A two-helix minibinder for a bacterial nucleotidyltransferase

The site on this bacterial nucleotidyltransferase poses a problem of mixed chemistry. Its helices display aromatic and aliphatic side chains right beside lysines, arginines and glutamates. A binder has to cover the greasy surface while leaving the neighboring charges with either water or a polar partner.

The target sequence is: MAKNPSKNVILGKIDISSLLMAYQKSESGLRNAKTDLEKAGAIQYFEFTFELAWKTMRRILVDRGKTLNSPKTVFREAALEHLIEDPEIWFSFINDRNETVHTYNHKKAHEIFSHLNSFDDEMKKFIRNIQHLDD

The starting binder, 68 residues long, is: MSEEIKELKKLFEIVDKRHDEMAELLMSKIKKKDEVDPEEFKEILGYISFLWKLMVKIDKKIEELEAQ

Modelled complex:
Amino acid sequence: MAKNPSKNVILGKIDISSLLMAYQKSESGLRNAKTDLEKAGAIQYFEFTFELAWKTMRRILVDRGKTLNSPKTVFREAALEHLIEDPEIWFSFINDRNETVHTYNHKKAHEIFSHLNSFDDEMKKFIRNIQHLDD
Amino acid sequence: MSEEIKELKKLFEIVDKRHDEMAELLMSKIKKKDEVDPEEFKEILGYISFLWKLMVKIDKKIEELEAQ
């Protein structure tokens, strides 16, 4: 029910519209990608979605008074605040994200693509958690 | 040292805002069309990636300075 634009705003000030759209594209790409080109597109949406998730986590945690200095710190604090379940899985996504920058290696791209199911699962849980923060 | 941290925090805010603007731009293009031109998407995403990496680097530098 996206009939009210304010439903994409959490804690009265954090707009997650871009995050939700990026995740939708990442999920769709994972589900439908068959060719190497389509898989490359799915990986690009993973990069975008991962960055937006990190920023969203950071903004929520700062709103709760946390001091945050790095991607690892954000994920650890997010787990402590129950925004995500396991920060180690999110640390693995940092590595996957770093590997996407210049990969023309078919084997490496295939390896990264194979991890996107785990990312999709973690994103689904994260989005559910943050959409209920105002409850 | 305190002034350097304050300047870095201001820089973070500038980069963070620019990252938001570019993310909104990409979202707007996706909403108006079912797909974005692959080369344009790659260019926009590359710039967004650069901005994100810069934010992370700024945060790390602040952490180092605060630990002194």

All structures and binding outcomes here are predictions made on a computer, not measurements. Substitutions always refer to the binder. Each design is built from, and compared with, the working design, meaning the best one so far.

We begin with M27S, in the binder's first helix, where the methionine rests against the target's S18 and M21. Predicted binding is essentially unchanged. The serine gives up M21 but hydrogen bonds to S18, so a polar contact may be compensating for lost packing. The starting sequence remains the working design.

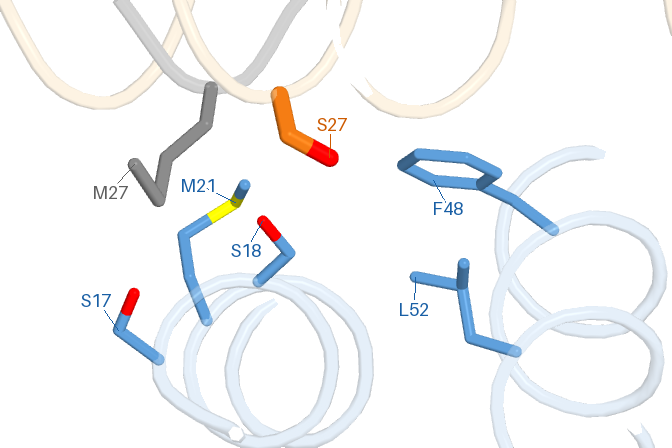
M27S near the target's S18, M21 and F48, with the old side chain in gray, the new one in orange and target residues in blue. These views use one predicted model apiece and draw its polar contacts as dashes; a bond that most other predictions lack is treated as absent in the text.

In the second helix, S49T adds a methyl group to a serine that hydrogen bonds to the target's R97. The calculation is indifferent, and the substitution is not kept. Threonine bonds to the target's E51 instead, apparently an even trade of polar partners.

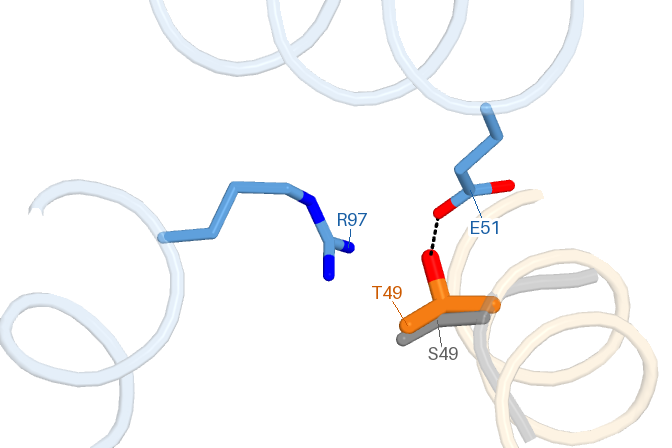
S49T with the target's E51 and R97.

D16W+H19Y puts large aromatics at two polar positions of the first helix. D16 forms salt bridges with the target's K55 and R59, while H19 hydrogen bonds to its E51 and K55. The pair is strongly disfavored by the calculation, which finds no reliable binding arrangement. Lost charge pairing and crowding are both plausible causes, and neither substitution can be blamed separately.

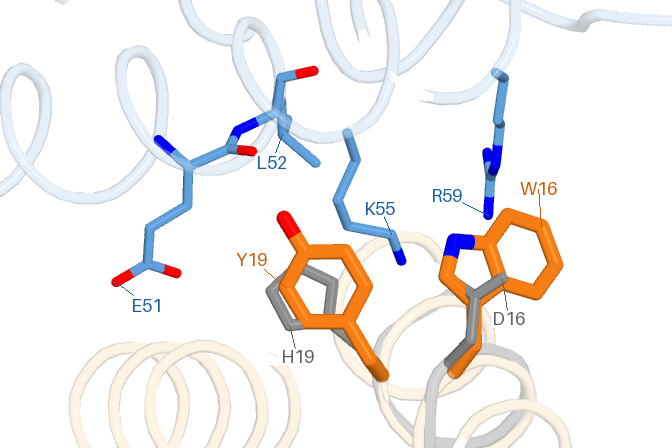
D16W+H19Y laid onto the earlier design's pose, beside the target's E51, K55 and R59.

I48M replaces a branched second-helix side chain that leans on the target's F48. The modelled interface improves, and M48 enters the working design. The methionine only grazes the target's F48 and E51, so the contacts do not explain the gain.

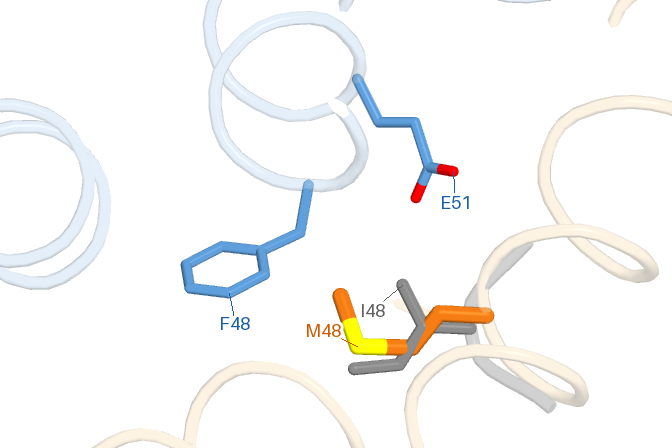
I48M next to the target's F48 and E51.

A23L enlarges a first-helix alanine that now just brushes the target's S18 and L52. This design is a poorer predicted binder and is set aside. Leucine does reach the target's F48, E51, L52 and K55, but the binder shifts, and its D16 and D20 lose their salt bridges to the target's R59. The added bulk seems to win local packing at the expense of fit elsewhere.

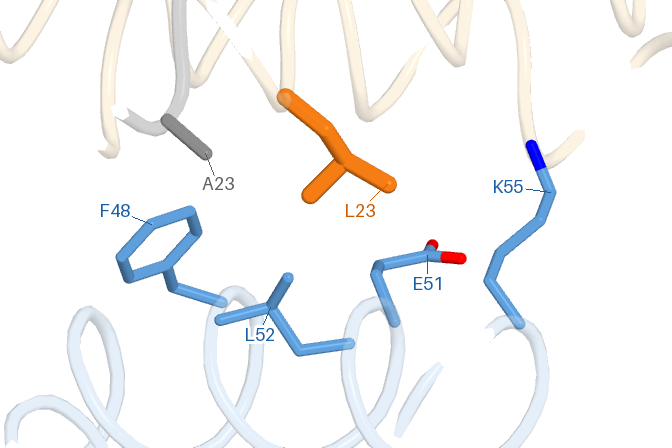
A23L among the target's F48, E51, L52 and K55.

A23F+E66T places a ring at that same lightly engaged alanine and removes a glutamate, near the binder's C-terminus, that hydrogen bonds to the target's N69. The modelled interface deteriorates sharply, leaving no trustworthy pose. Phenylalanine may be too large for this space, though the lost hydrogen bond could also contribute.

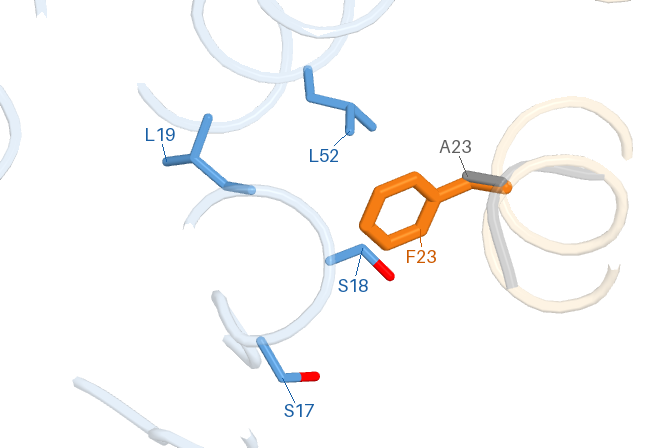
A23F laid onto the earlier design's pose, near the target's S17, S18, L19 and L52.

H19Q+K60S changes the histidine bonded to the target's E51 and K55, along with a second-helix lysine that scarcely reaches its N69. The result is a much poorer predicted binder. Glutamine keeps the histidine's partners, S60 makes no lasting contact, and the binder's V56 leaves the target's P71. These modest differences do not account for so large a drop.

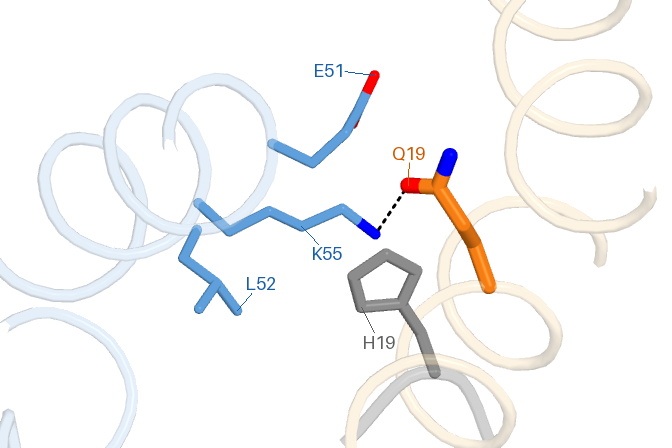
H19Q with the target's E51, L52 and K55.

M55E+D59R alters the charge of the second helix. The methionine lightly touches the target's K55, and the aspartate pairs with its R58 and lies against N69. The calculation heavily disfavors this design and cannot place it with confidence. Arginine at 59 would face the target's R58, turning attraction into likely repulsion, but the new glutamate may share the responsibility.

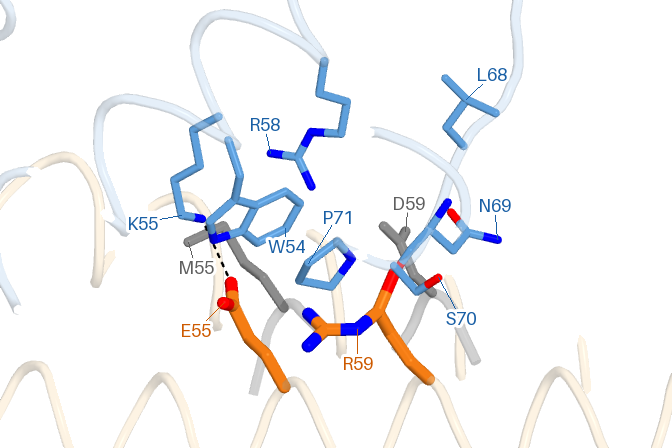
M55E+D59R beside the target's W54, K55, R58 and N69.

L45F exchanges a second-helix leucine, nestled against the target's Q44 and F48, for an aromatic ring. The modelled interface deteriorates badly. Phenylalanine keeps F48 but leaves Q44 and lies against the target's E47 and E51. A bulky nonpolar ring beside carboxylates may hinder their hydration without offering anything to pair with.

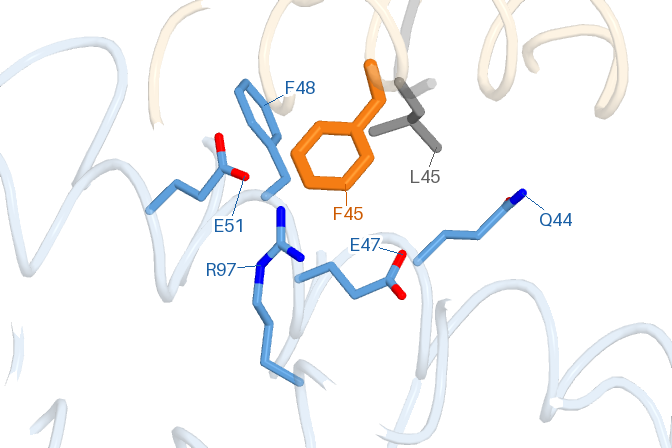
L45F near the target's Q44, E47, F48 and E51.

E24A+L45F combines the same replacement of that leucine with trimming a first-helix glutamate that has only marginal contact with the target's S18. This is also disfavored by the calculation, although less severely, and both substitutions are dropped. A24 remains marginal, while F45 touches the target's Q44, E47 and F48. The ring now avoids E51, which might soften the penalty, but leucine still appears the better fit.

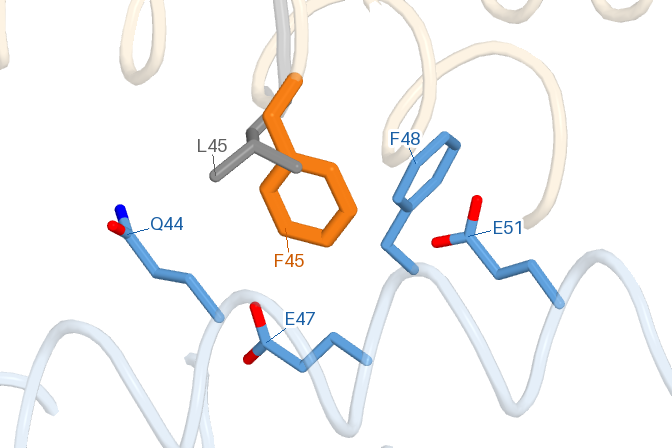
L45F, in the design that also carries E24A, with the target's Q44, E47, F48 and E51.

F12A removes a first-helix ring that lies against the target's R58. The design is a poorer predicted binder. Alanine makes no persistent contact with the target, suggesting that the ring supplies useful surface against the arginine.

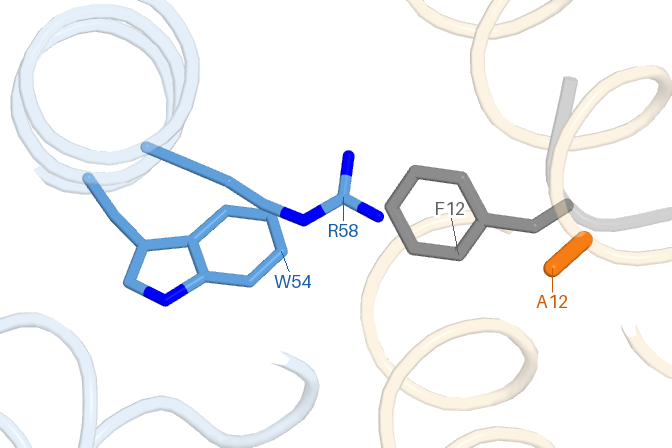
F12A near the target's W54 and R58.

F12Y+S49T adds a hydroxyl to that ring beside the target's R58, and a methyl to the serine bonded to its R97. The pair is favored by the calculation and joins M48 in the working design. Y12 hydrogen bonds to R58 and to the backbone of the target's loop residue N69, which it also packs against. T49 both bonds to R97 and rests on it. Since S49T alone made little difference earlier, tyrosine is the likelier contributor, though it is not tested alone.

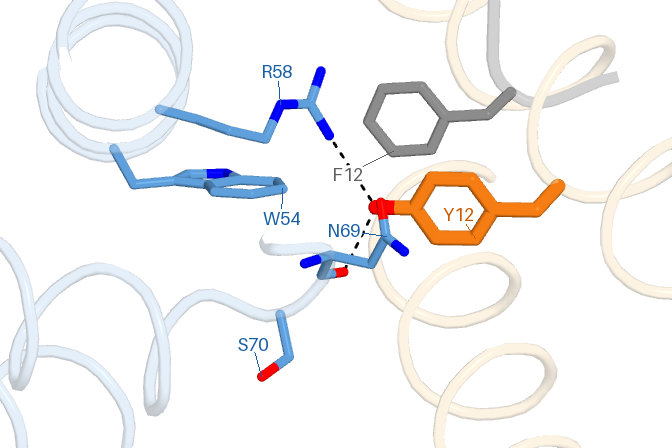
F12Y with the target's W54, R58, N69 and S70.

M27T+I30G shrinks two first-helix residues. M27 currently covers the target's S18, M21, A22 and F48, and I30 sits on its Y45 and F48. The modelled interface deteriorates greatly. Threonine keeps only S18, with a hydrogen bond, and glycine has no stable contact. Given that a small polar residue at 27 was tolerated before, suspicion falls on glycine, which removes aromatic packing and tends to destabilize helices, but the two effects are not separated.

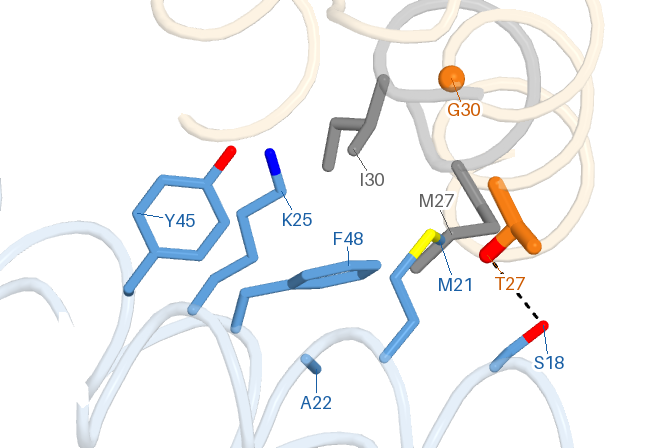
M27T+I30G facing the target's S18, M21, Y45 and F48.

Y12F+L26M removes the hydroxyl from the tyrosine that bonds to the target's R58 and N69, and changes a first-helix leucine touching its F48. The calculation disfavors the combination, so Y12 and L26 stay. M26 still meets F48, whereas F12 merely packs against R58. This fits a useful role for the hydroxyl, although a cost from the methionine cannot be excluded.

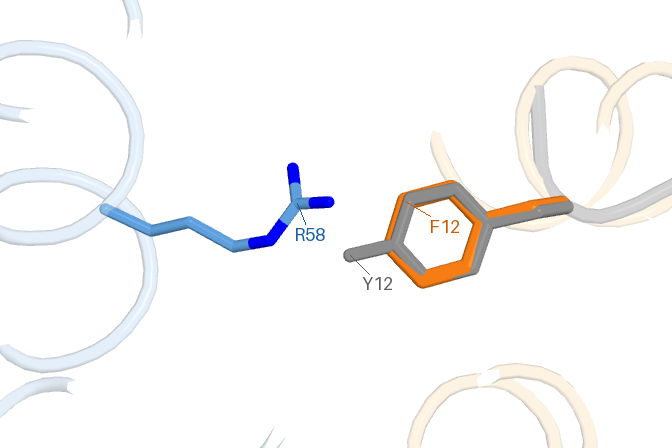
Y12F beside the target's R58, with the old binder laid onto the new pose.

A23L+M27S brings together two substitutions seen separately, one helical turn apart. A23 is in slight contact with the target's F48 and L52, and M27 spans its S18, M21, A22 and F48. This design is a better predicted binder, and both substitutions are carried forward. L23 fits against the target's F48, E51, L52 and K55, while S27 makes a backbone-mediated hydrogen bond with S18. Earlier, leucine alone was unfavorable and serine alone neutral, so shrinking 27 may make room for a larger 23. The working design has also changed at 12 and 49 since A23L was first tried, which could matter too.

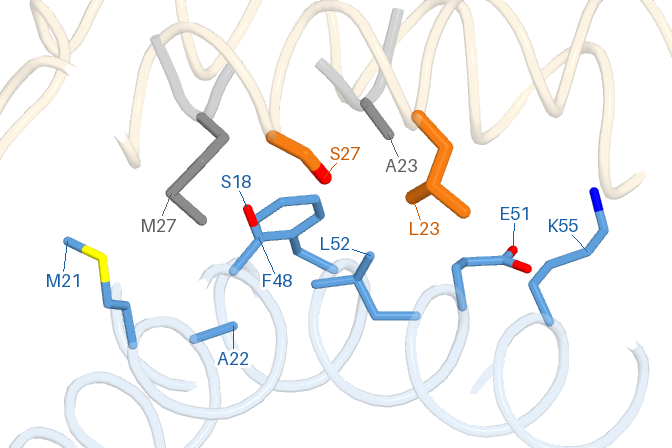
A23L+M27S with the target's S18, M21, F48, E51, L52 and K55.

K61R swaps one positive side chain for another at a second-helix position with no regular target contact. The modelled interface is about the same, and lysine stays. Arginine does not engage the target either, which probably explains the indifference.

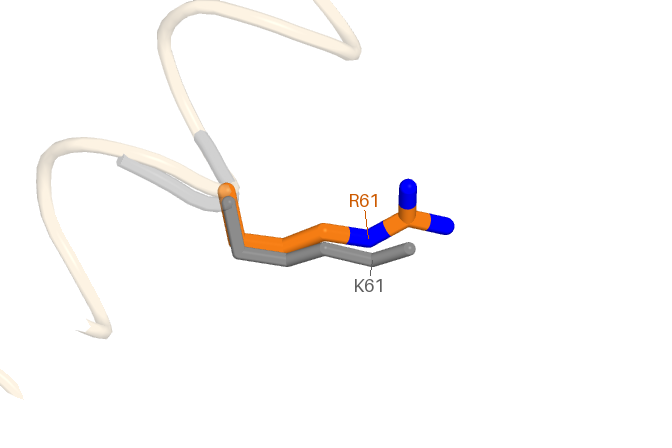
K61R, with no target residue close enough to be drawn.

M55Q puts a polar amide in place of a methionine that now lies against the target's W54. The modelled interface deteriorates, and methionine is retained. Glutamine is similar in length but holds no steady contact, suggesting that the tryptophan prefers a nonpolar neighbor. The earlier glutamate at this position is consistent with that reading, though it came paired with D59R.

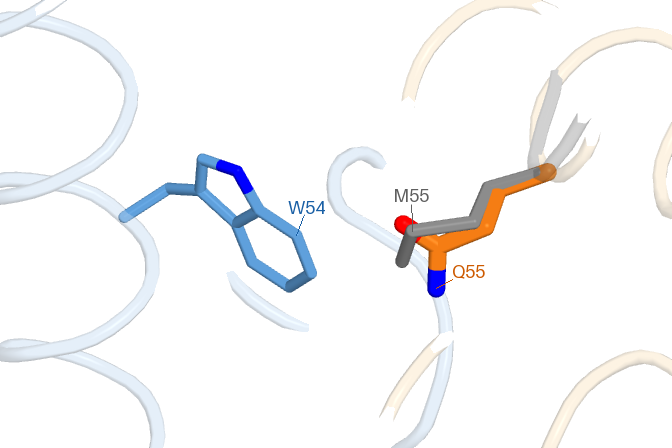
M55Q next to the target's W54.

T49Y introduces a large ring where threonine hydrogen bonds to and rests on the target's R97. The substitution is favored by the calculation and becomes part of the working design. Tyrosine gives up the hydrogen bond but extends across the target's R97, N98 and V101. Broader packing probably provides the gain, since serine and threonine are too short to cover this stretch of helix.

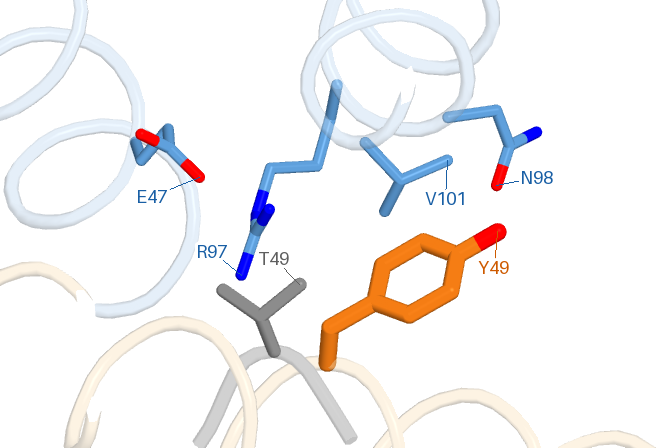
T49Y with the target's R97, N98 and V101.

Y12E places a negative charge at the position where tyrosine bonds to the target's R58 and N69 backbone. This is a far poorer predicted binder, and tyrosine stays. Glutamate touches N69 but forms no salt bridge with R58, and both hydrogen bonds disappear. Farther away, the binder's D34 loses the target's K25. Together with the alanine result, this suggests that position 12 needs the reach and shape of a ring, which opposite charge cannot replace.

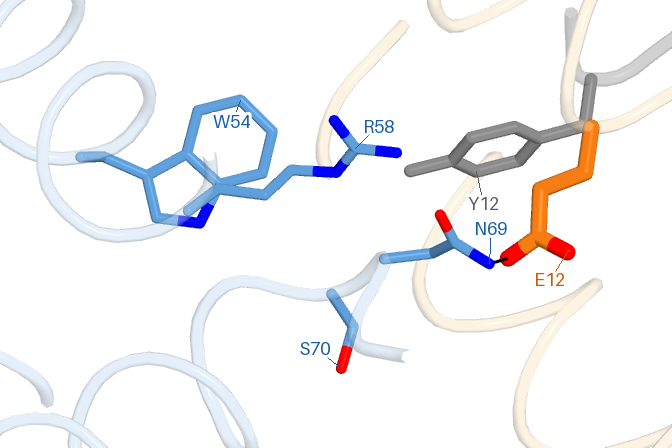
Y12E near the target's W54, R58, N69 and S70.

The best design overall is the one produced by T49Y. Relative to the start it carries F12Y+A23L+M27S+I48M+S49Y, and it is a much better predicted binder, with a confidently modelled interface.

Its sequence is: MSEEIKELKKLYEIVDKRHDEMLELLSSKIKKKDEVDPEEFKEILGYMYFLWKLMVKIDKKIEELEAQ

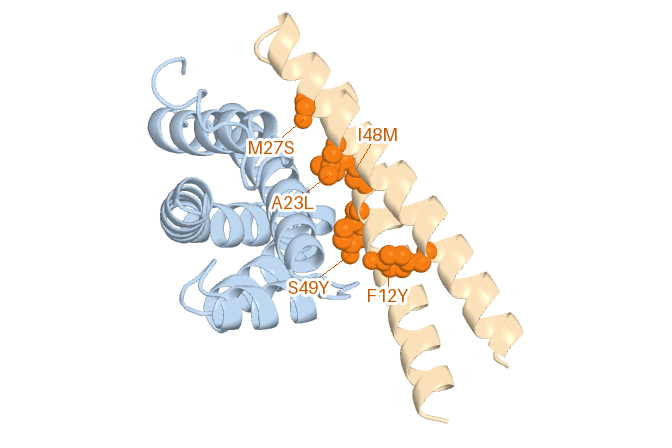
The final complex, with the target in pale blue, the binder in pale orange and side chains that differ from the start as orange spheres.

For this target, the predictions favor a hydrophobic center with polar partners around it. The binder's L23, L26, I30, F41 and L45 gather around the target's F48, and leucine at 23 is favored when accompanied by a small serine at 27, which bonds to the target's S18. Methionine is preferred to isoleucine at 48, for unclear reasons, and to glutamine at 55, against the target's W54. The binder's W52, never varied, packs broadly against the target's F50, W54, P71, I94, R97 and N98.

Near the target's arginines, the predictions favor tyrosines: one at 12 to hydrogen bond with R58 and the N69 backbone, and one at 49 to cover R97, N98 and V101. The binder's acidic D16 and D20 pair with the target's K55, H19 bridges its E51 and K55, and D59 meets its N69, although none of these is tested alone.

The clearest things to avoid, according to the calculation, are alanine or glutamate at 12, phenylalanine at 45 and glutamine at 55. Combinations containing large aromatics at 16 and 19, glutamine at 19, phenylalanine at 23, glycine at 30 or arginine at 59 are also strongly disfavored, with less certainty about which substitution is responsible.